# Nanobody mutations against a bifunctional nuclease family protein

The target is a bifunctional nuclease family protein from Propionibacteriaceae, possibly a single domain of it.

Target sequence: MIQLLFGDVRVTDHAVSPVLVLKELDGERQLAIWISAAAGAAILSALEPESVDYPSTHDLLVEALASQGALIERLNITSAADGIFHAELSINGMTVTCRASDGVALALRCGAPMFVADEVMADAGVTQAQLAAGDEWPESTADEVEQFRAFLANVNADDFDERS

Starting nanobody, numbered sequentially along the chain: QVQLQESGGGLVQAGGSLRLSCAASGTSSRFYLMGWYRQAPGKEREFVATITIKRYGRYADSVKGRFTISRDNAKNTVYLQMNSLKPEDTAVYYCAVWDVNHASANGSADYWGQGTQVTVSS

Folding the sequences together gives this model.
């Protein structure tokens, strides 16, 4: 297993779907995982303080586990096929299957370490040089960042309106 | 530049308590993770505790139940309450922070404090 850190959530010119970037702890390889816009918002929300309102679903899940004395010990990305990354959480010695994006959203909230199987990194990992050379991994532009920020603002407004 | 100021170390008898503080200054950046590491003489620096911006704490097995980590997000300050101290807890305690806006991607903390000595006498 290779330890990963959160890198970024990026938006590309060719799709509105964001890309989750996870970086090798002590190396130059990265995983790029296509995720839904909602998953991207949930992951970025993990990097913000607690809301003064009701918790999000991912916040609530961590709180519910903690209320039962359950600790998310680690996230493992165990396999990848056709751009789909399979993951599992280790919770009090038990494994629970999850989407990679949900696993990351939860791990960032509770400070759980994240890992990837050696073979997944070998098959799907890219270096920064490979990202710079490939069209699949464009750098975010100011317009793309603004579009994603606007998406997040609309999701929050819709949630607030539905709750009011 | 970010500056970390640790305080609260000192000499204490076994069974006693200390409270460490680490205030981050010189920036408006948010730290998604803050924590404490320690290094005893002749040993490698080891993890003690971390706390996320959502205030969920994690602990090394050797300190669970005795140490409590907390943070004040408005003050960019992390605390370590150390109870039931043992001679084995004697070390220099280092504050560590991870800034969301920095490209330090390899898992090392973005900023480290200079350390505060904790000495537990038997």
């Amino acid at each position: 297993m290779i330890q990963l850190l959160f890198g970024d959530v990026r938006v590309t010119d060719h799709a509105v779907s964001p890309v989750l970037v996870l970086k090798e702890l002590d190396g130059e390889r990265q995983l790029a995982i296509w995720i839904s816009a909602a998953a991207g918002a949930a992951i970025l929300s993990a990097l913000e303080p607690e809301s003064v309102d009701y918790p999000s679903t991912h916040d609530l899940l961590v709180e519910a586990l903690a209320s039962q004395g359950a600790l998310i010990e680690r996230l493992n990305i165990t396999s990848a096929a056709d751009g789909i990354f399979h993951a599992e959480l280790s919770i009090n010695g038990m494994t629970v299957t999850c989407r990679a994006s949900d696993g990351v959203a939860l791990a960032l909230r509770c400070g759980a370490p994240m890992f990837v199987a050696d073979e997944v990194m070998a098959d799907a990992g890219v270096t920064q040089a490979q990202l710079a050379a490939g069209d699949e991994w464009p750098e975010s532009t100011a317009d793309e960042v603004e579009q994603f920020r606007a998406f997040l603002a609309n999701v929050n407004a819709d949630d607030f309106d539905e709750r009011s | 530049q970010v500056q970390l100021q640790e305080s609260g170390g000192g000499l204490v008898q076994a069974g006693g308590s200390l409270r460490l503080s680490c205030a981050a200054s010189g920036t408006s950046s948010r730290f998604y993770l803050m924590g404490w590491y320690r290094q005893a003489p002749g040993k490698e620096r080891e993890f003690v505790a971390t706390i996320t911006i959502k205030r969920y704490g994690r602990y090394a097995d050797s300190v669970k139940g005795r140490f409590t980590i907390s943070r004040d997000n408005a003050k960019n300050t992390v605390y370590l309450q150390m109870n039931s101290l043992k001679p084995e807890d004697t070390a220099v305690y280092y504050c560590a922070v991870w800034d969301v806006n920095h490209a330090s991607a390899n898992g090392s903390a973005d900023y480290w404090g200079q350390g505060t000595q904790v000495t537990v006498s038997s």

All structures and binding outcomes here come from computed models of the complex, and none is measured.

## Candidate 1

Checked Y32→R and I53→F in silico; the pair looks like a major downgrade in predicted binding. In the starting design, binder Y32 (CDR1) rests against target L47, and I53 (CDR2) lies across target L47, E48 and P49. The candidate cannot be placed reliably, so its contacts are unknown. A charge beside a leucine, or a rigid ring replacing the branched isoleucine, could each disturb this patch.

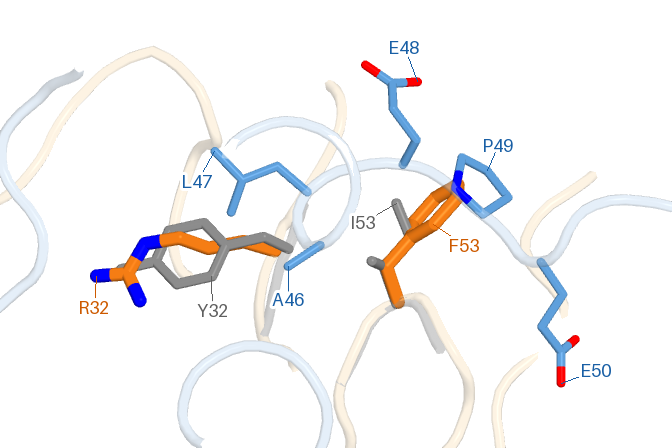
Binder I53→F and Y32→R near target L47, E48 and P49, overlaid on the earlier pose, with old side chains gray, new ones orange and target residues blue. Dashes in these pictures mark polar contacts in a single prediction; the text follows the consensus of the predictions, so the two can differ.

## Candidate 2

Given R30→Y, T52→D and Y56→W, predicted binding drops sharply. Binder R30 (CDR1) normally forms a salt bridge with target E48. In CDR2, T52 hydrogen-bonds to the backbone of target R109 and nestles against R109 and C110, while Y56 covers target V62 and C110. No dependable pose emerges. Lost charge pairing, a carboxylate in a close-fitting site and an oversized ring are all possible causes.

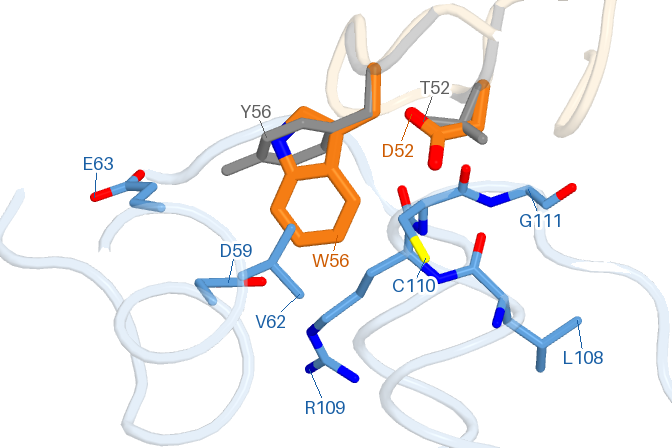
Binder Y56→W and T52→D near target V62, R109 and C110, with the candidate overlaid on the earlier pose.

## Candidate 3

If Y56→F, V100→F and G107→E are tested, the modelled binding should come out about level with the working design, which is still the starting sequence. Binder F56 keeps target V62 and C110 and also reaches L71, suggesting that the tyrosine hydroxyl is dispensable. In CDR3, F100 meets target L47 as valine did, and position 107 makes no lasting contact either way. The salt bridge from binder R30 to target E48 disappears, so gains and losses may cancel. Nothing is carried forward.

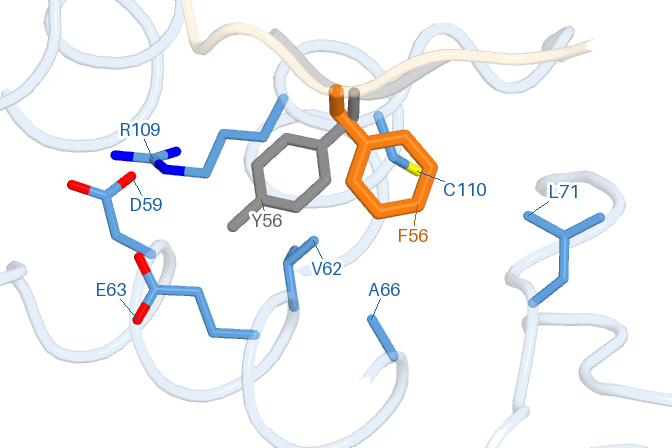
Binder Y56→F beside target V62, L71 and C110.

## Candidate 4

Checked S104→G and N106→S in silico; this looks like an upgrade in predicted binding. Neither CDR3 position previously held a steady contact. Now the backbone of binder G104 hydrogen-bonds to target Q3, which S106 also brushes, while binder R58 loses its contact with target A112. Glycine permits backbone angles that other residues resist, and may let the loop settle closer, though the two mutations are not separated. Both enter the working design.

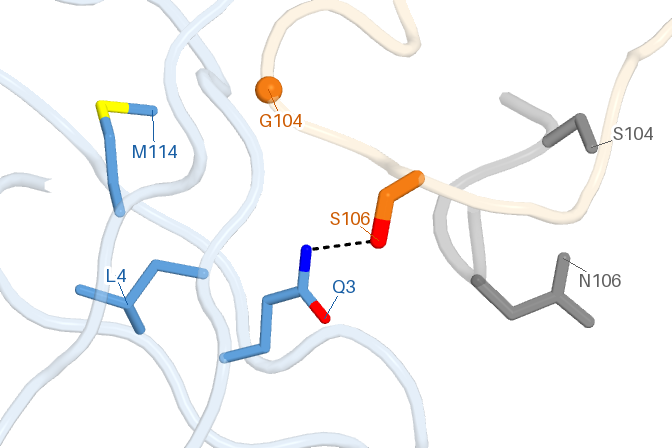
Binder S104→G and N106→S near target Q3 and L4, with the old binder overlaid on the new pose.

## Candidate 5

With I53→N and G104→L, predicted binding falls. Binder N53 hydrogen-bonds to the backbone of target L47 and E48 and stays against E48 and P49, but gives up isoleucine's nonpolar contact with L47. Binder L104 leans on target L5 in place of glycine's hydrogen bond to Q3, and binder R58 regains target A112. The new hydrogen bonds may not repay the cost of stripping water from an amide, or the loop may miss its glycine.

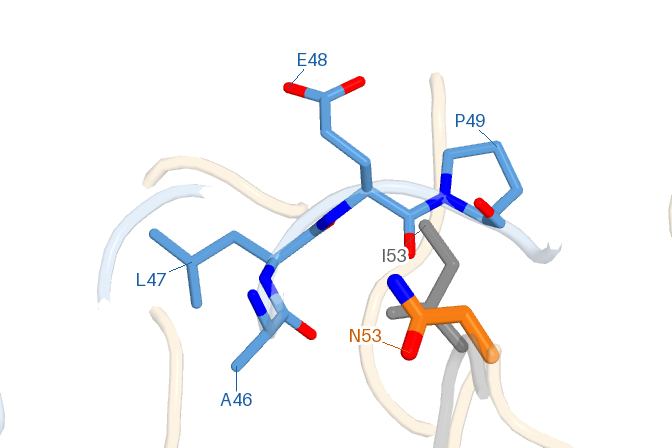
Binder I53→N beside target L47, E48 and P49.

## Candidate 6

If R30→K, A103→W and A105→L are tested, they should come out ahead of the working design in predicted binding. Binder W103 lies against target G111, replacing alanine's backbone hydrogen bond with target F6. L105 only grazes target L5, which A105 contacted more fully. K30 has no steady partner, whereas R30 had been resting on target P49. Binder R58 again reaches target A112. The tryptophan may bury more surface, but these contacts do not clearly explain the gain. All three mutations are kept.

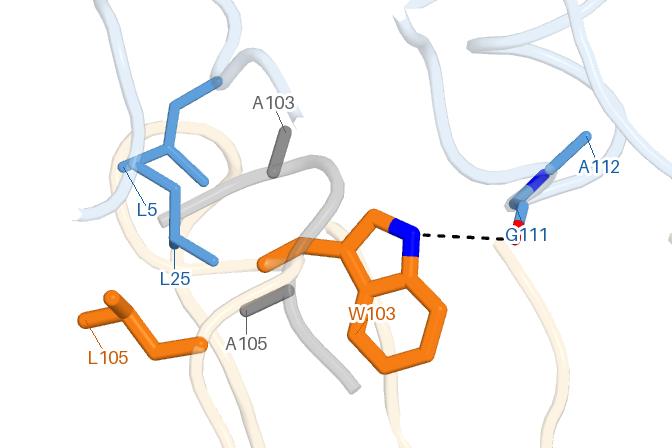
Binder A103→W and A105→L near target L5, L25 and G111, with the old binder overlaid on the new pose.

## Candidate 7

Checked V100→P, H102→D and W103→A in silico; predicted binding takes a step down. Binder P100 retains valine's contacts with target F6 and L47, and D102 skims target L5 as histidine did. A103 loses the ring's contact with target G111 and only brushes L5 and L25, while binder R58 leaves target A112. The missing tryptophan is a plausible cause, although proline's rigidity or the new charge could also matter.

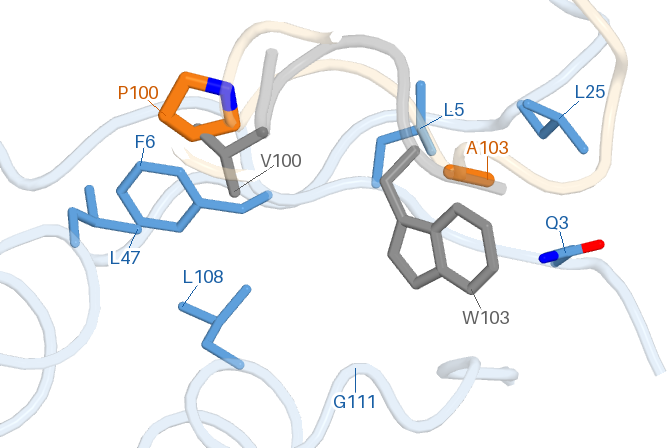
Binder W103→A and V100→P among target F6, L25, L47 and G111.

## Candidate 8

Given T52→N, Y56→G and G104→R, the computed binding drops steeply. In the working design, binder T52 holds target R109 and C110, Y56 covers target V62, L71 and C110, and G104 lightly touches target Q3 and L5. The model finds no trustworthy arrangement for the candidate. Removing the ring would uncover a hydrophobic patch, and both other positions must accommodate larger side chains.

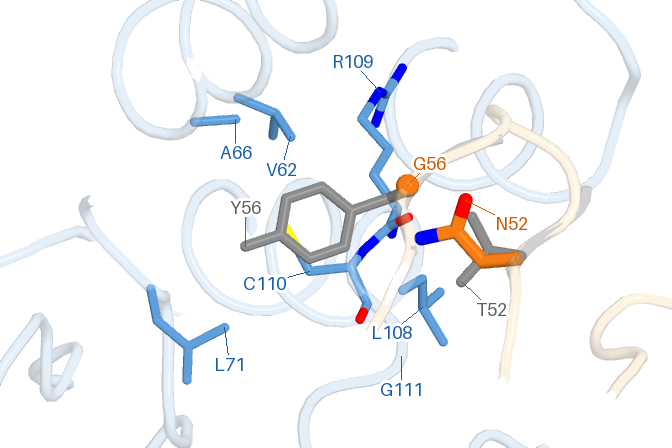
Binder T52→N and Y56→G near target V62, L71, R109 and C110, with the candidate overlaid on the earlier pose.

## Candidate 9

If V100→I, N101→R and W103→A are tested, they are predicted to finish behind the working design. Binder I100 keeps target L47 but loses F6. N101 had hydrogen-bonded to the backbone of target F6 and G7, whereas R101 merely grazes F6. A103 exchanges the contact with target G111 for a backbone hydrogen bond to F6. A short amide probably suits this target strand better than arginine, though the tryptophan is also gone, as in candidate 7.

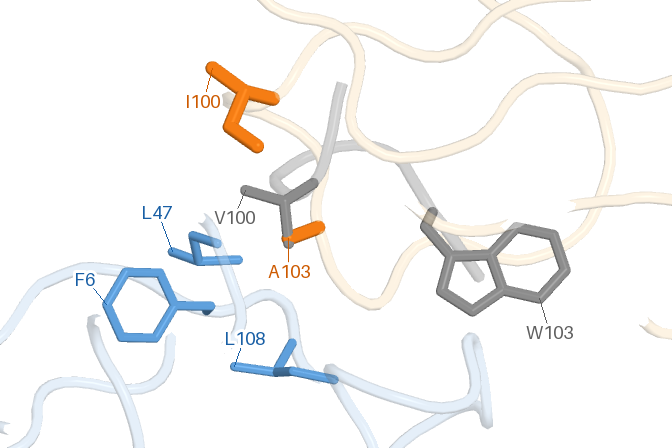
Binder W103→A and V100→I near target F6, L47 and L108, with the old binder overlaid on the new pose.

## Candidate 10

Checked I53→T and Y56→L in silico; the pair looks like a large setback for predicted binding. Binder T53 only skims target A46 through P49, where isoleucine sat firmly against L47, E48 and P49. L56 reaches the same target residues as tyrosine: V62, L71 and C110. The visible loss is at position 53, where threonine is smaller and more polar, but leucine may also be a poor substitute for a flat ring.

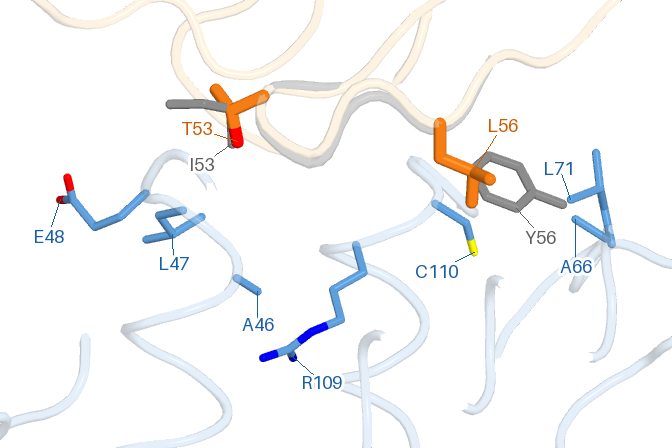
Binder Y56→L and I53→T near target L47, E48, L71 and C110.

## Candidate 11

With V100→K, H102→V and G104→S, modelled binding declines. Binder K100 loses valine's hold on target F6 and L47, as might be expected of a charge facing hydrophobic residues. V102 sits more firmly on target L5 than histidine did, and S104 brushes target L25 instead of Q3 and L5. Binder R58 also loses target A112. The added contact at position 102 apparently does not offset the rest.

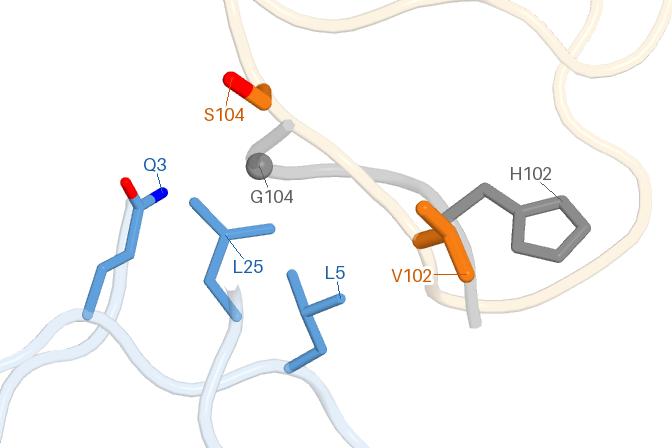
Binder G104→S and H102→V beside target Q3, L5 and L25.

## Candidate 12

If I53→M, R55→Y and N101→F are tested, predicted binding should land far behind the working design. Binder M53 preserves the contacts with target L47, E48 and P49. However, Y55 cannot replace arginine's salt bridge to target E50, which it hardly reaches. F101 trades hydrogen bonds to the backbone of target F6 and G7 for glancing contact with L5, F6 and G7. Binder W103 gains target L108, but the lost polar interactions probably outweigh that.

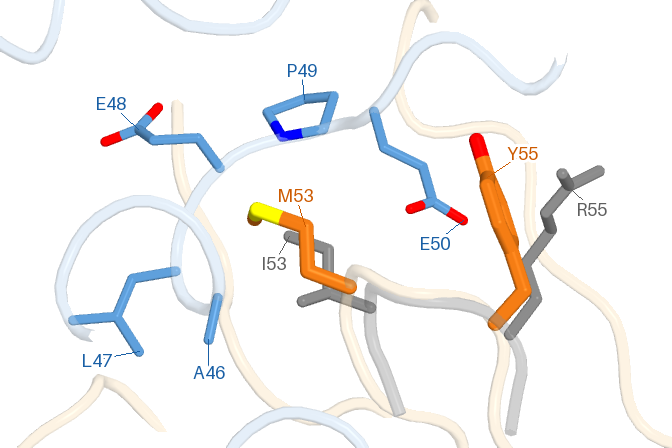
Binder I53→M and R55→Y beside target L47, E48, P49 and E50.

## Candidate 13

Checked K54→Y and H102→K in silico; predicted binding looks much weaker, and the pose becomes uncertain. Binder H102 had only brushed target L5, but K54 is deeply engaged. It hydrogen-bonds to the backbone of target S45 and E48, lies against A46 and R109, and forms a salt bridge with D59, despite the nearby positive charge of R109. Tyrosine cannot reproduce an ammonium group's bonding to several oxygens, making it the likelier cause.

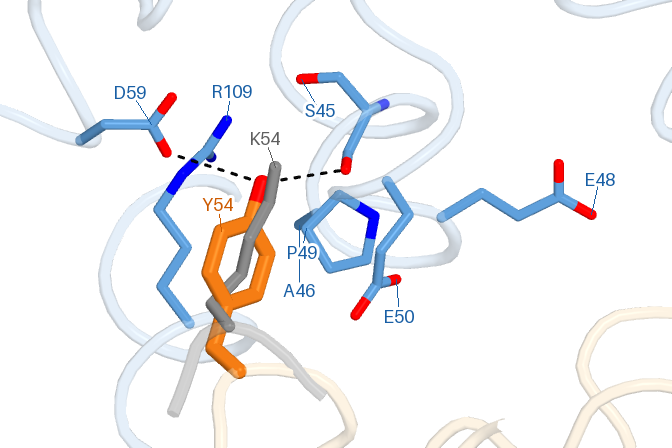
Binder K54→Y among target S45, E48, D59 and R109.

## Candidate 14

Given R58→N and S106→G, predicted binding rises. Binder R58 had hydrogen-bonded to the backbone of target I72 and C110 and rested on G111 and A112. N58 keeps only the bond to C110. Binder G106 grazes target L5, where serine had no steady contact. The contacts alone do not explain the gain. A shorter side chain may cost less to immobilize, or another glycine may ease CDR3 into place. Both mutations join the working design.

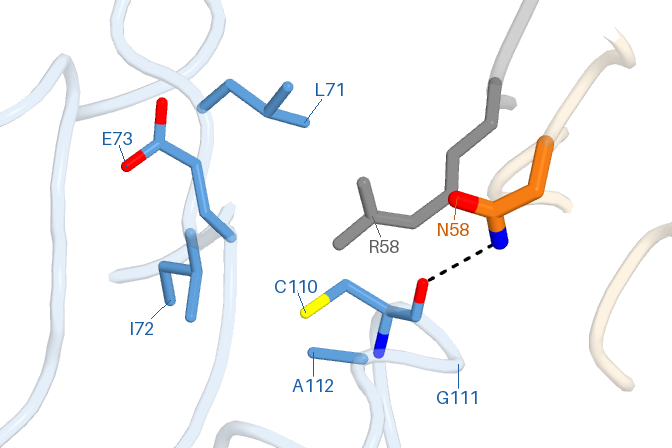
Binder R58→N beside target I72, C110, G111 and A112.

## Candidate 15

If Y32→I, N58→K and G104→D are tested, they should fall well short of the working design in predicted binding. Binder Y32 now contacts target L47 and L108 and hydrogen-bonds to the L108 backbone, whereas I32 keeps only L47. K58 swaps the bond to target C110 for one to the G111 backbone and leans on L71. D104 loses glycine's backbone hydrogen bond with target F6 and only brushes Q3 and L25. The losses at binder positions 32 and 104 could both contribute.

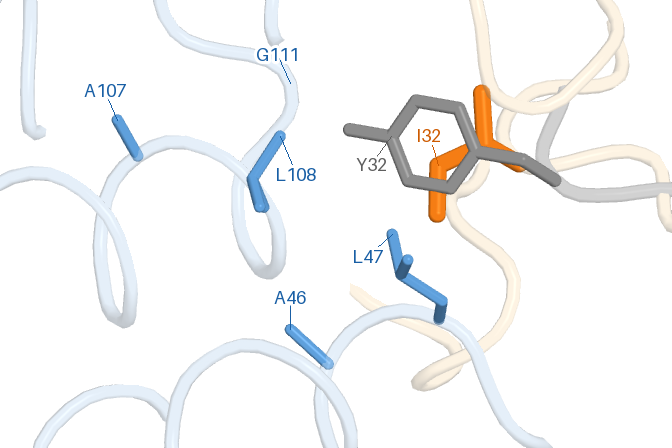
Binder Y32→I beside target L47 and L108.

## Candidate 16

Checked Y56→E and G104→N in silico; this looks like a severe downgrade in predicted binding, with no reliable placement on the target. Glutamate would bring a charge to the nonpolar patch of target V62, L71 and C110 that binder Y56 covers. Asparagine may disfavor the loop shape that lets binder G104 pair with the backbone of target F6.

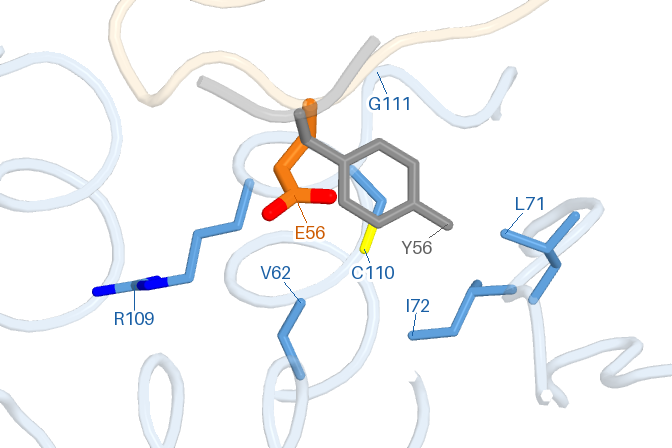
Binder Y56→E near target V62, L71 and C110.

## Candidate 17

With K54→T and G107→F, expected binding drops heavily, and the model cannot settle on a pose. Threonine is uncharged and probably too short to reach target D59 and the backbone of S45, E48 and P49, all engaged by binder K54. This agrees with candidate 13. Binder G107 only skims target L5 and L25, but a ring there could also crowd the loop.

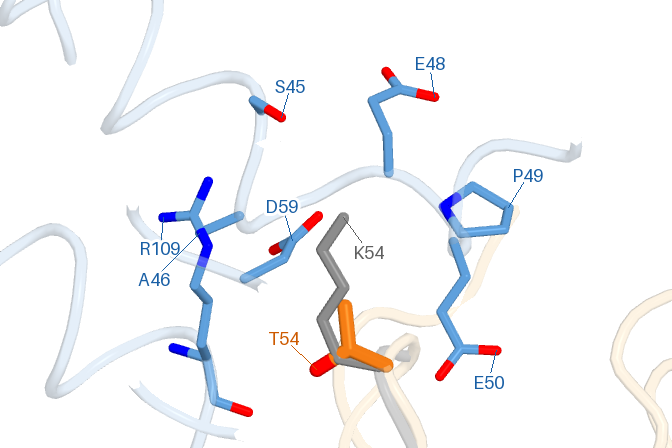
Binder K54→T near target S45, E48, P49 and D59, with the candidate overlaid on the earlier pose.

## Candidate 18

If L105→Y and G106→S are tested, predicted binding should trail the working design. Binder L105 pairs its backbone with target F6 and rests its side chain against F6 and L47. Y105 loses these contacts and just grazes target L5, while S106 gives up glycine's light touch on L5. The larger ring may not fit leucine's place, or serine may reshape the loop. Neither mutation is kept.

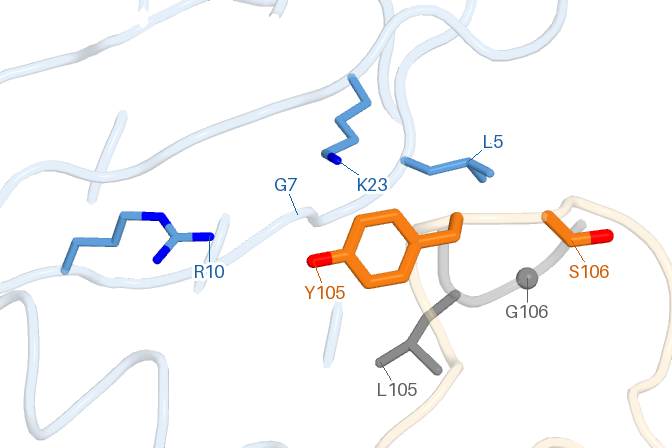
Binder L105→Y and G106→S near target L5, G7, R10 and K23, with the old binder overlaid on the new pose.

## The resulting design

Candidate 14 is the best overall, with a confidently modelled interface and far better predicted binding than the start. Relative to the starting nanobody, it carries R30→K, R58→N, A103→W, S104→G, A105→L and N106→G.

Final sequence: QVQLQESGGGLVQAGGSLRLSCAASGTSSKFYLMGWYRQAPGKEREFVATITIKRYGNYADSVKGRFTISRDNAKNTVYLQMNSLKPEDTAVYYCAVWDVNHWGLGGSADYWGQGTQVTVSS

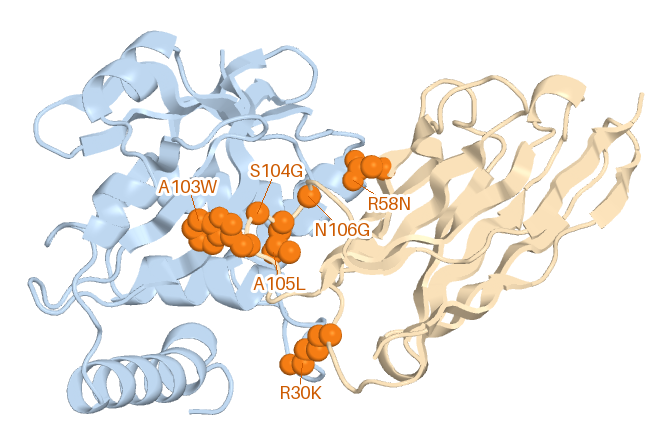
The whole final complex, with the target pale blue, the binder pale orange and side chains that differ from the start shown as orange spheres.

## What this target wants

Every candidate combines mutations, so individual preferences are inferred. The predictions favor preserving the CDR2 core. Binder position 54 suits lysine, which reaches target D59 and the backbone of S45, E48 and P49. Around it, they favor compact T52 against target R109 and C110, hydrophobic I53 over L47 through P49, and positive R55 opposite E50. Position 56 suits tyrosine, or probably phenylalanine, over target V62, L71 and C110, and N58 supplies a short hydrogen-bond donor to the C110 backbone.

In CDR1, the models favor Y32 for both target leucines, L47 and L108, and the L108 backbone. Binder K30 forms a salt bridge with target E48 in the final model, though that pairing comes and goes.

In CDR3, they favor a flexible loop with large hydrophobic side chains. Binder G104 and L105 pair with the backbone of target F6, with the leucine also covering F6 and L47. W103 ends up against target G7, V21, K23 and Q30, although its partners shift between models.

The predictions argue against replacing binder K54 or I53, putting charges against the hydrophobic patches, removing the ring at binder positions 32, 56 or 103, replacing N101 with a bulky residue, or restoring a side chain at 104.